Student: What chemical problem does this site on bacterial mannose-6-phosphate isomerase pose?

Tutor: It is the face of a beta sheet, with nonpolar side chains mixed with a few polar and charged ones. A binder must match that surface well enough to pay for displacing its water. The structures and outcomes here all come from computation, not from measurement.

Student: The target sequence is: MNTPENVRPWGRYDVLEEMPTHQVKRITVSPGGRLSYQRHKRREEFWVIISGQARLTLDDVESDHGPGEVLIVPFEAKHRVACIGDETLVFIEVQRGDYFGEDDIERFSDDYGREGTTTPHGE

The starting minibinder is: GKPKMSLEEFKEIVPKDGIFVVIPNGDKYIGILVAYDEEKGRFVAYPFILEDEDEVKEYVDAYREAR

Structure prediction before any mutation:
């Protein structure tokens, strides 16, 4: 059985809006889940925490955030989010820029070891 | 945080090449305005609660008028 494209070992994403100047996604991260440490050069991101607790690593600096907080990922900043605590992390991700393709993503590490797969490791 | 942005504040901010998104959340809504902040020299996001569909319409109309 194939894993749906929007499902990841850490959780899932749902695309809410796609426009030439921005994309909007809802990101859901299971307890203990952590996204790849990555950067992209043609977009910046704005995360609004809806529920749960997040640990952001931004250019190697960690900070913890809860509901209602805004996190900003500048163009070219290395970043990763982790769900901390027992509650599922949900946040809205607004991507602003001129290109949102996965080939703009550079990954530095991935906890889930997806060596040799054709499935993207983004998000 | 700041759970609420008044319509007056929204109208002052939205002309800065804003992106406005409305997300249903339970029996209310979350509005997210992404706009340029002159003091910080970058785009920032302003999340806030919208109580019902009538309030959503007020903010959406203001957003459309500014674009």
């Amino acid at each position: 059985m194939n894993t749906p494209e929007n499902v990841r070992p850490w959780g899932r994403y749902d695309v809410l809006e796609e426009m030439p100047t921005h994309q909007v996604k809802r990101i859901t991260v299971s307890p203990g889940g952590r996204l790849s440490y990555q950067r992209h050069k043609r977009r910046e991101e704005f995360w609004v925490i809806i529920s749960g607790q997040a640990r952001l690593t931004l250019d190697d600096v960690e900070s913890d955030h809860g509901p209602g907080e805004v996190l900003i990922v500048p163009f070219e900043a290395k970043h990763r989010v982790a769900c901390i605590g027992d509650e599922t992390l949900v946040f809205i991700e607004v991507q602003r820029g001129d290109y949102f393709g996965e080939d703009d993503i550079e990954r530095f590490s991935d906890d889930y070891g997806r060596e040799g797969t054709t499935t993207p490791h983004g998000e | 945080g700041k759970p609420k942005m008044s319509l007056e504040e929204f109208k002052e901010i939205v002309p800065k090449d804003g992106i406005f998104v409305v997300i249903p959340n339970g029996d209310k809504y979350i509005g997210i305005l992404v706009a340029y902040d002159e003091e910080k020299g970058r785009f920032v996001a302003y999340p806030f609660i919208l109580e019902d569909e009538d309030e959503v319409k007020e903010y959406v109309d203001a957003y459309r008028e500014a674009r």

The first variant puts alanine in place of both Gly18 and Pro47 of the binder. Gly18 is in a loop with no lasting target contact, while Pro47, on strand 3, rests against target Val48 and Val70. What happens?

Tutor: It outperforms the start in silico and becomes the parent, on which further mutations are made. Ala18 stays clear of the target, and Ala47 keeps only target Val48. Alanine may suit a strand better than proline, or it may steady the loop, but the two effects cannot be separated.

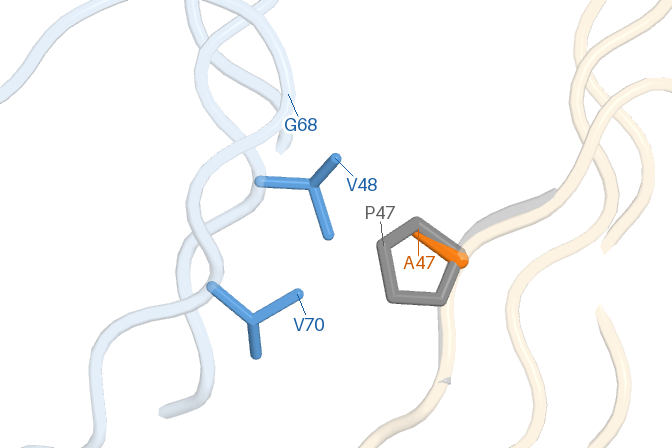
Alanine in place of Pro47 near target Val48 and Val70, with the old side chain gray, the new one orange and target residues blue. Only one of the repeated predictions is pictured each time, with dashes for its possible hydrogen bonds; the text follows the consensus of the predictions, so the two can differ.

Student: What about phenylalanine in place of Lys2, a loop residue that grazes target Gly68?

Tutor: The predicted effect is positive, and this variant becomes the parent. Phe2 lies against target Val48, Ile50 and Gly68. Its ring probably covers a nonpolar patch that a charged lysine suits poorly.

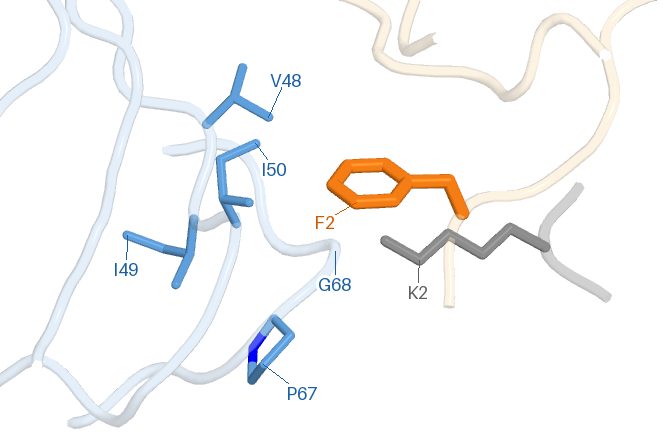
Phenylalanine in place of Lys2, with target Val48, Ile50 and Gly68.

Student: Now take threonine in place of that Phe2, with phenylalanine in place of Val34, which meets target Phe46 and Val94 from strand 2.

Tutor: It ranks far worse, so the parent stays. No reliable bound arrangement emerges, leaving no contacts to interpret. Losing the ring at position 2, crowding position 34, or both could be responsible.

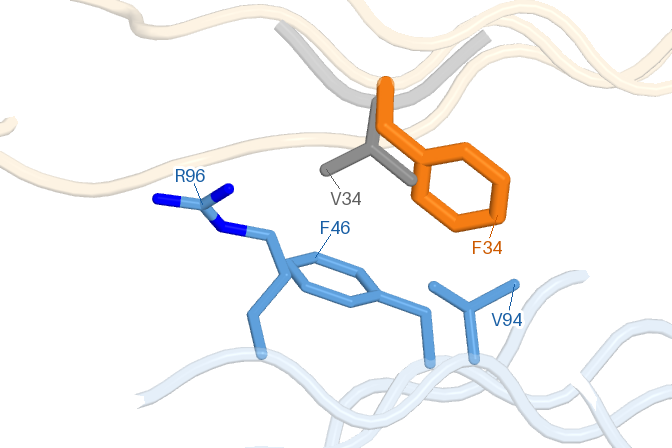
Phenylalanine in place of Val34, with target Phe46, Val94 and Arg96.

Student: And lysine in place of Glu39, in a loop with no persistent target contact?

Tutor: It ranks about level with the parent and is not kept. Lys39 also finds no partner, which likely explains why reversing the charge matters little.

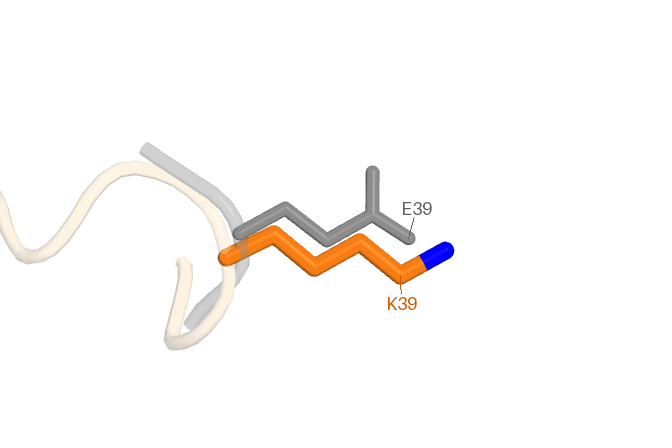
Lysine in place of Glu39, with no target residue near enough to show.

Student: How does valine in place of Asn25 fare? That strand 1 residue just brushes target Ile50.

Tutor: The predicted effect is neutral, and Asn25 stays. Val25 sits more fully against target Ile50, but this small nonpolar addition apparently contributes little.

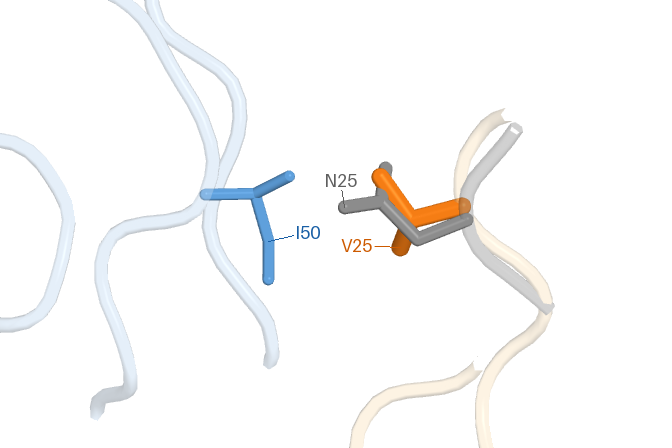
Valine in place of Asn25, beside target Ile50.

Student: On strand 3, consider glutamate in place of Phe43 and leucine in place of Ala45. Both original residues touch target Phe46, and Phe43 also lies against target Arg96.

Tutor: This variant underperforms by a wide margin in silico and is dropped. Glu43 keeps both neighbours and forms a salt bridge with target Arg96. Leu45 reaches target Phe46, Val48 and Val70, while binder Val34 loses target Val94. The charge pair may not repay the loss of an aromatic ring, although the leucine could contribute too.

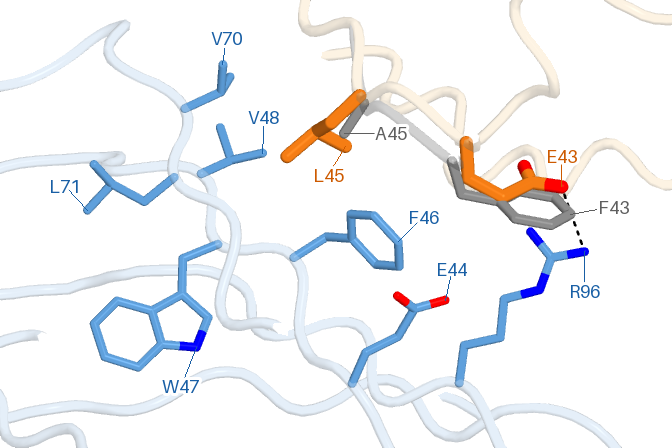
Glutamate in place of Phe43 and leucine in place of Ala45, with target Phe46, Val48, Val70 and Arg96.

Student: What does glutamate in place of Gly1 do? The glycine only skims target Gly68.

Tutor: The ranking hardly moves, so the parent stands. Glu1 skims target Pro67 and Gly68, and at the chain's tip it probably remains mostly in water.

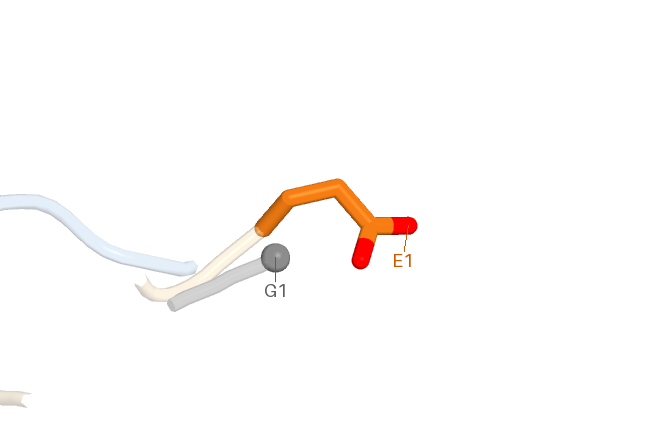
Glutamate in place of Gly1, with no target residue drawn.

Student: Next is leucine in place of Ile23, which touches target Ile92 from strand 1, plus tyrosine in place of Ala45, against target Phe46.

Tutor: It is predicted to bind far worse and is set aside. The binder's placement is too uncertain to read contacts from. Tyrosine may be too bulky here, and leucine lacks the branching near the backbone that makes isoleucine favor strands, but neither mutation is tested alone.

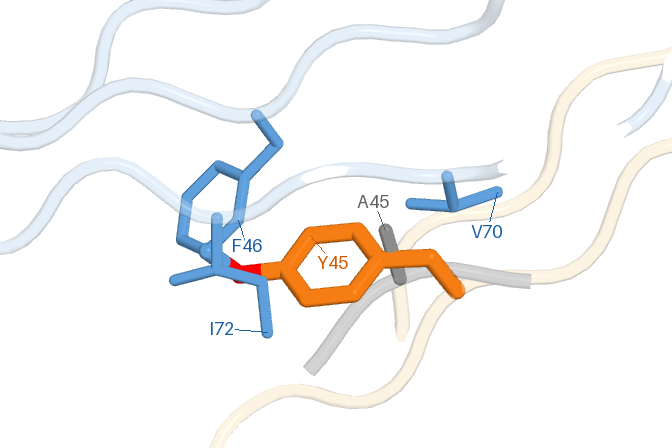
Tyrosine in place of Ala45, with target Phe46, Val70 and Ile72.

Student: What about phenylalanine in place of Ile19 and arginine in place of Ile32? Ile19, on strand 1, contacts target His22, Val94 and Arg96. Ile32, on strand 2, contacts target Val48 and Ile92.

Tutor: The predicted effect is strongly negative, and the parent remains. The binder docks differently, with Phe19 on target Leu71. Arg32 lies against target Leu58 and Val61 and hydrogen bonds to that leucine's backbone. Burying a charge on the original nonpolar patch would be costly, which may drive the move, perhaps along with the larger residue at 19.

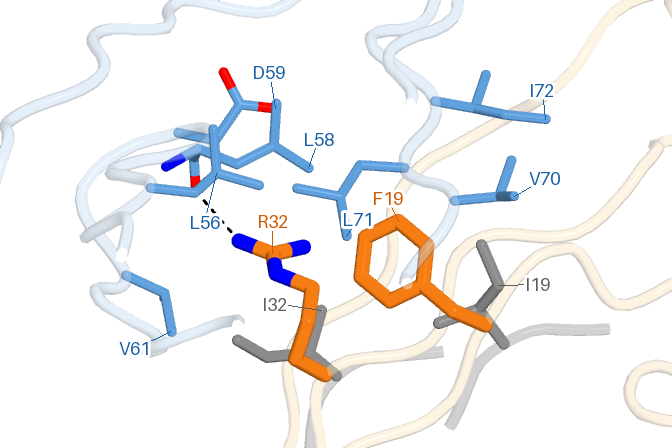
Phenylalanine in place of Ile19 and arginine in place of Ile32, with the parent overlaid on the variant's pose near target Leu58, Val61 and Leu71.

Student: And asparagine in place of Pro15 with glutamine in place of Arg67? Both are loop positions without stable target contacts.

Tutor: That variant ranks better and becomes the parent. Neither new residue engages the target, so the contacts do not explain the gain, and neither mutation can take sole credit.

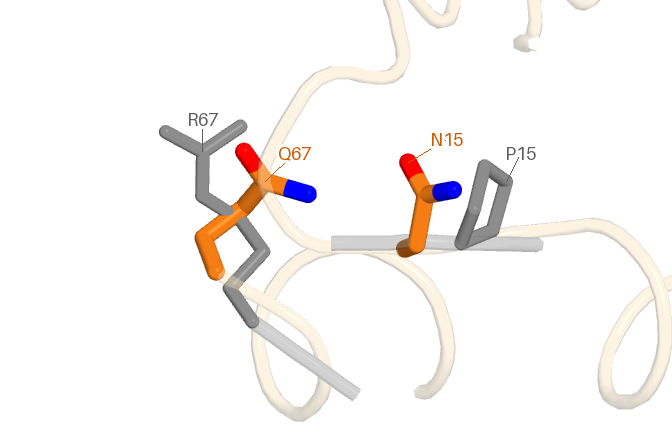
Asparagine in place of Pro15 and glutamine in place of Arg67, with no target residue near enough to show.

Student: Suppose we have glycine in place of Phe43, whose ring meets target Phe46 and Arg96.

Tutor: It underperforms in silico, so Phe43 stays. Gly43 makes a backbone hydrogen bond to target Glu44 but loses both of the ring's contacts. This single mutation suggests that the side chain's packing matters, though glycine may also loosen the strand.

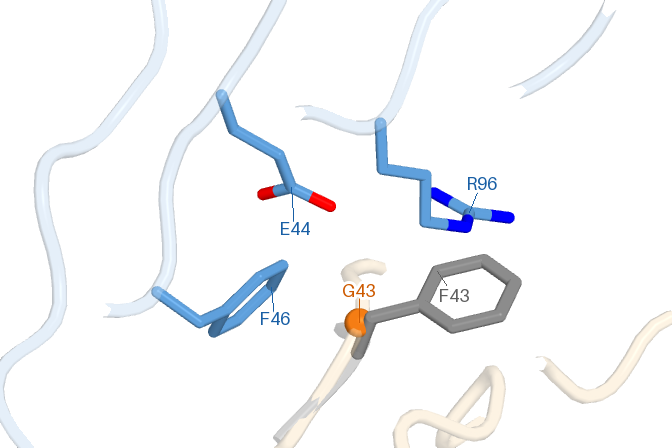
Glycine in place of Phe43, with target Glu44, Phe46 and Arg96.

Student: What about glycine in place of Val44, next along strand 3, which lightly touches target Phe46?

Tutor: It is predicted to bind about as well, and is not carried forward. Gly44 has only glancing contact with target Phe46 and Ile72. Side chains alternate sides along a strand, so this position probably faces away from the interface.

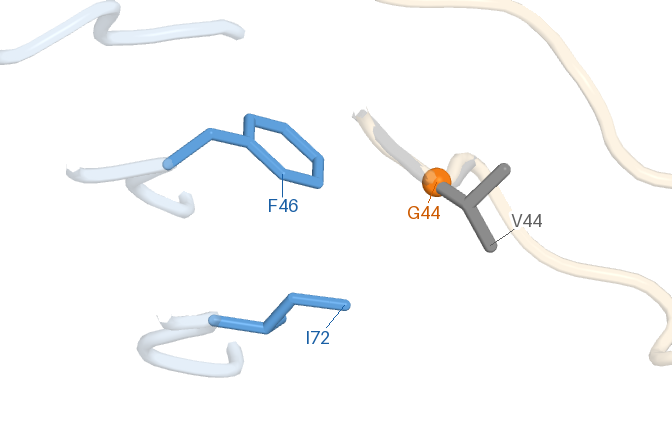
Glycine in place of Val44, with target Phe46 and Ile72.

Student: Then comes glutamine in place of Ile19, against target His22, Val94 and Arg96, with isoleucine in place of Asn25, at the edge of target Ile50.

Tutor: It ranks worse, and the parent is retained. Gln19 keeps target His22 and hydrogen bonds to target Arg96, but loses target Val94. Ile25 still only grazes target Ile50. Since valine at 25 is neutral, lost nonpolar packing at 19 is the likelier cause, though it is not isolated.

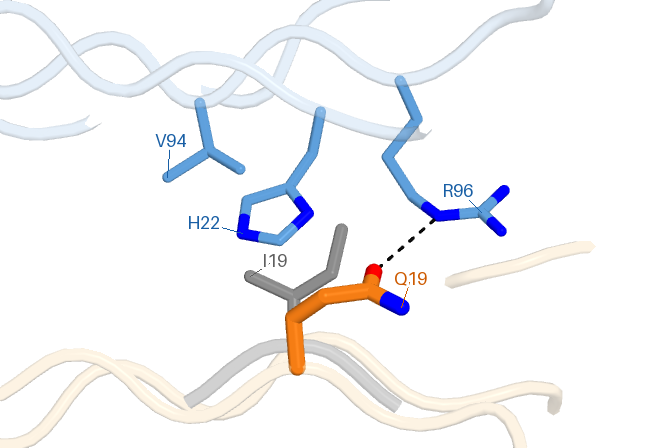
Glutamine in place of Ile19, with target His22, Val94 and Arg96.

Student: How about leucine in place of both Ile32 and Ala45? The first rests on target Val48 and Ile92, the second on target Phe46.

Tutor: The variant performs much like the parent in silico and does not replace it. Leu32 keeps both partners and Leu45 adds target Val70. Meanwhile, binder Phe2 loses target Ile50 and binder Ile19 loses target Val94, so gains and losses may cancel. Tolerance of Leu45 here also points toward glutamate as the main problem in their earlier pairing.

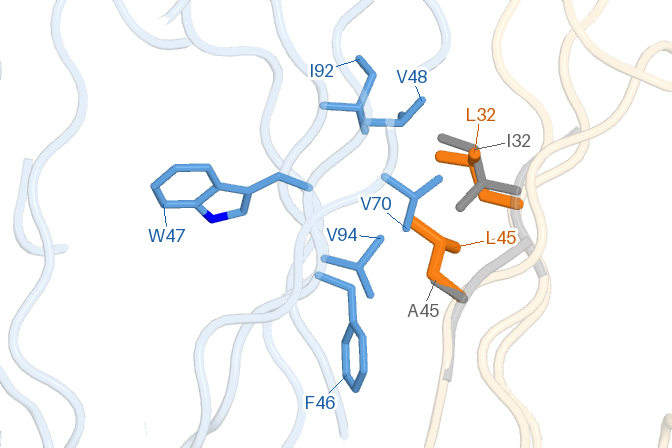
Leucine in place of Ile32 and Ala45, with target Phe46, Val48, Val70 and Ile92.

Student: Take arginine in place of Phe43 and phenylalanine in place of Ala45. Again, both originals touch target Phe46, and Phe43 also touches target Arg96.

Tutor: It ranks far worse and is discarded. Arg43 puts its positive charge beside that of target Arg96 and no longer covers target Phe46. Phe45 spreads over target Phe46, Trp47, Val48, Val70 and Ile72, yet binder Val34 loses target Val94. Charge repulsion and a ring wedging the surfaces apart are both plausible causes.

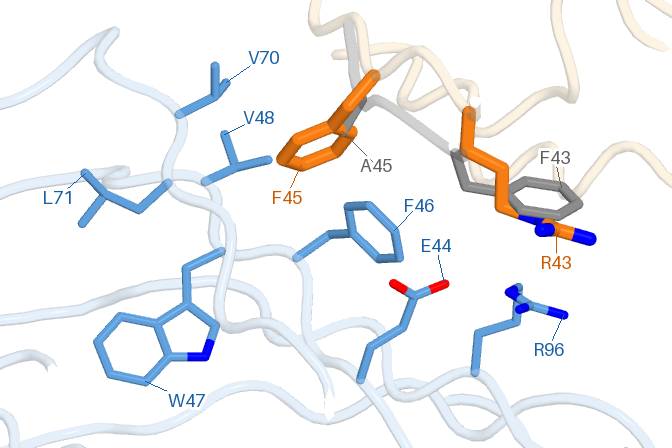
Arginine in place of Phe43 and phenylalanine in place of Ala45, with target Phe46, Trp47, Val48, Val70 and Arg96.

Student: And tryptophan in place of that same Phe43, with proline in place of Ala35, a strand 2 residue without a regular target partner?

Tutor: The predicted effect is negligible, so the parent holds. Trp43 lies against target Phe46 and Arg96, Pro35 stays out of contact, and binder Val34 loses target Val94. Another aromatic ring seems able to do the same job at 43.

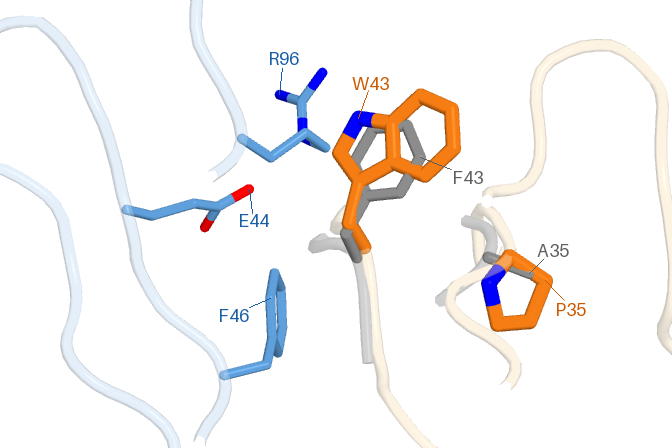
Tryptophan in place of Phe43 and proline in place of Ala35, with target Glu44, Phe46 and Arg96.

Student: What of tryptophan in place of Ile32, over target Val48 and Ile92, with valine in place of Ala45, over target Phe46?

Tutor: It is predicted to bind far worse and is not kept. There is no dependable placement to inspect. Tryptophan may overfill the space that isoleucine occupies, but valine's added bulk could also matter.

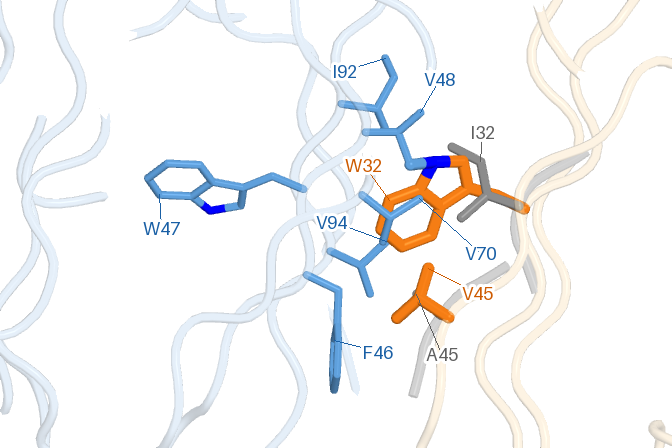
Tryptophan in place of Ile32 and valine in place of Ala45, with target Phe46, Val48, Val70 and Ile92.

Student: Which design ranks best overall?

Tutor: The current parent, carrying Phe2, Asn15, Ala18, Ala47 and Gln67. It ranks far better than the start, and its interface is predicted with confidence.

Its sequence is: GFPKMSLEEFKEIVNKDAIFVVIPNGDKYIGILVAYDEEKGRFVAYAFILEDEDEVKEYVDAYREAQ

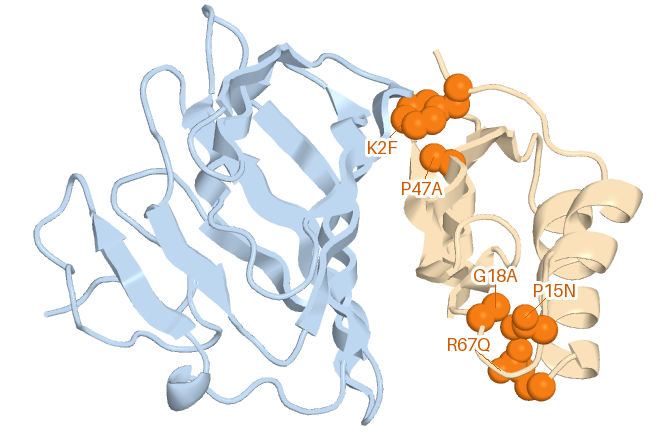
The whole final complex, with the target pale blue, the binder pale orange and side chains that differ from the start as orange spheres.

Student: So what does this target want from a binder?

Tutor: The predictions favor a closely fitted nonpolar sheet face. Binder Ile32 covers target Val48 and Ile92, binder Val34 covers target Phe46 and Val94, and binder Ile19 meets target His22, Val94 and Arg96. Binder Val21 and Ile23 extend this aliphatic surface to target Val24 and Ile92.

They also favor aromatic rings at binder position 2, over target Val48 and Ile50, and at position 43, against target Phe46 and Arg96. These two preferences have the clearest support, since single mutations test them. Alanine suffices at binder positions 45 and 47, and leucine at 45 is tolerated in one pairing.

The choices to avoid, inferred mostly from paired mutations, are charges at binder positions 32 and 43, a polar residue at 19, and large rings at 32, 34 or 45. In these predictions, no variant that trades nonpolar packing for a hydrogen bond or salt bridge comes out ahead.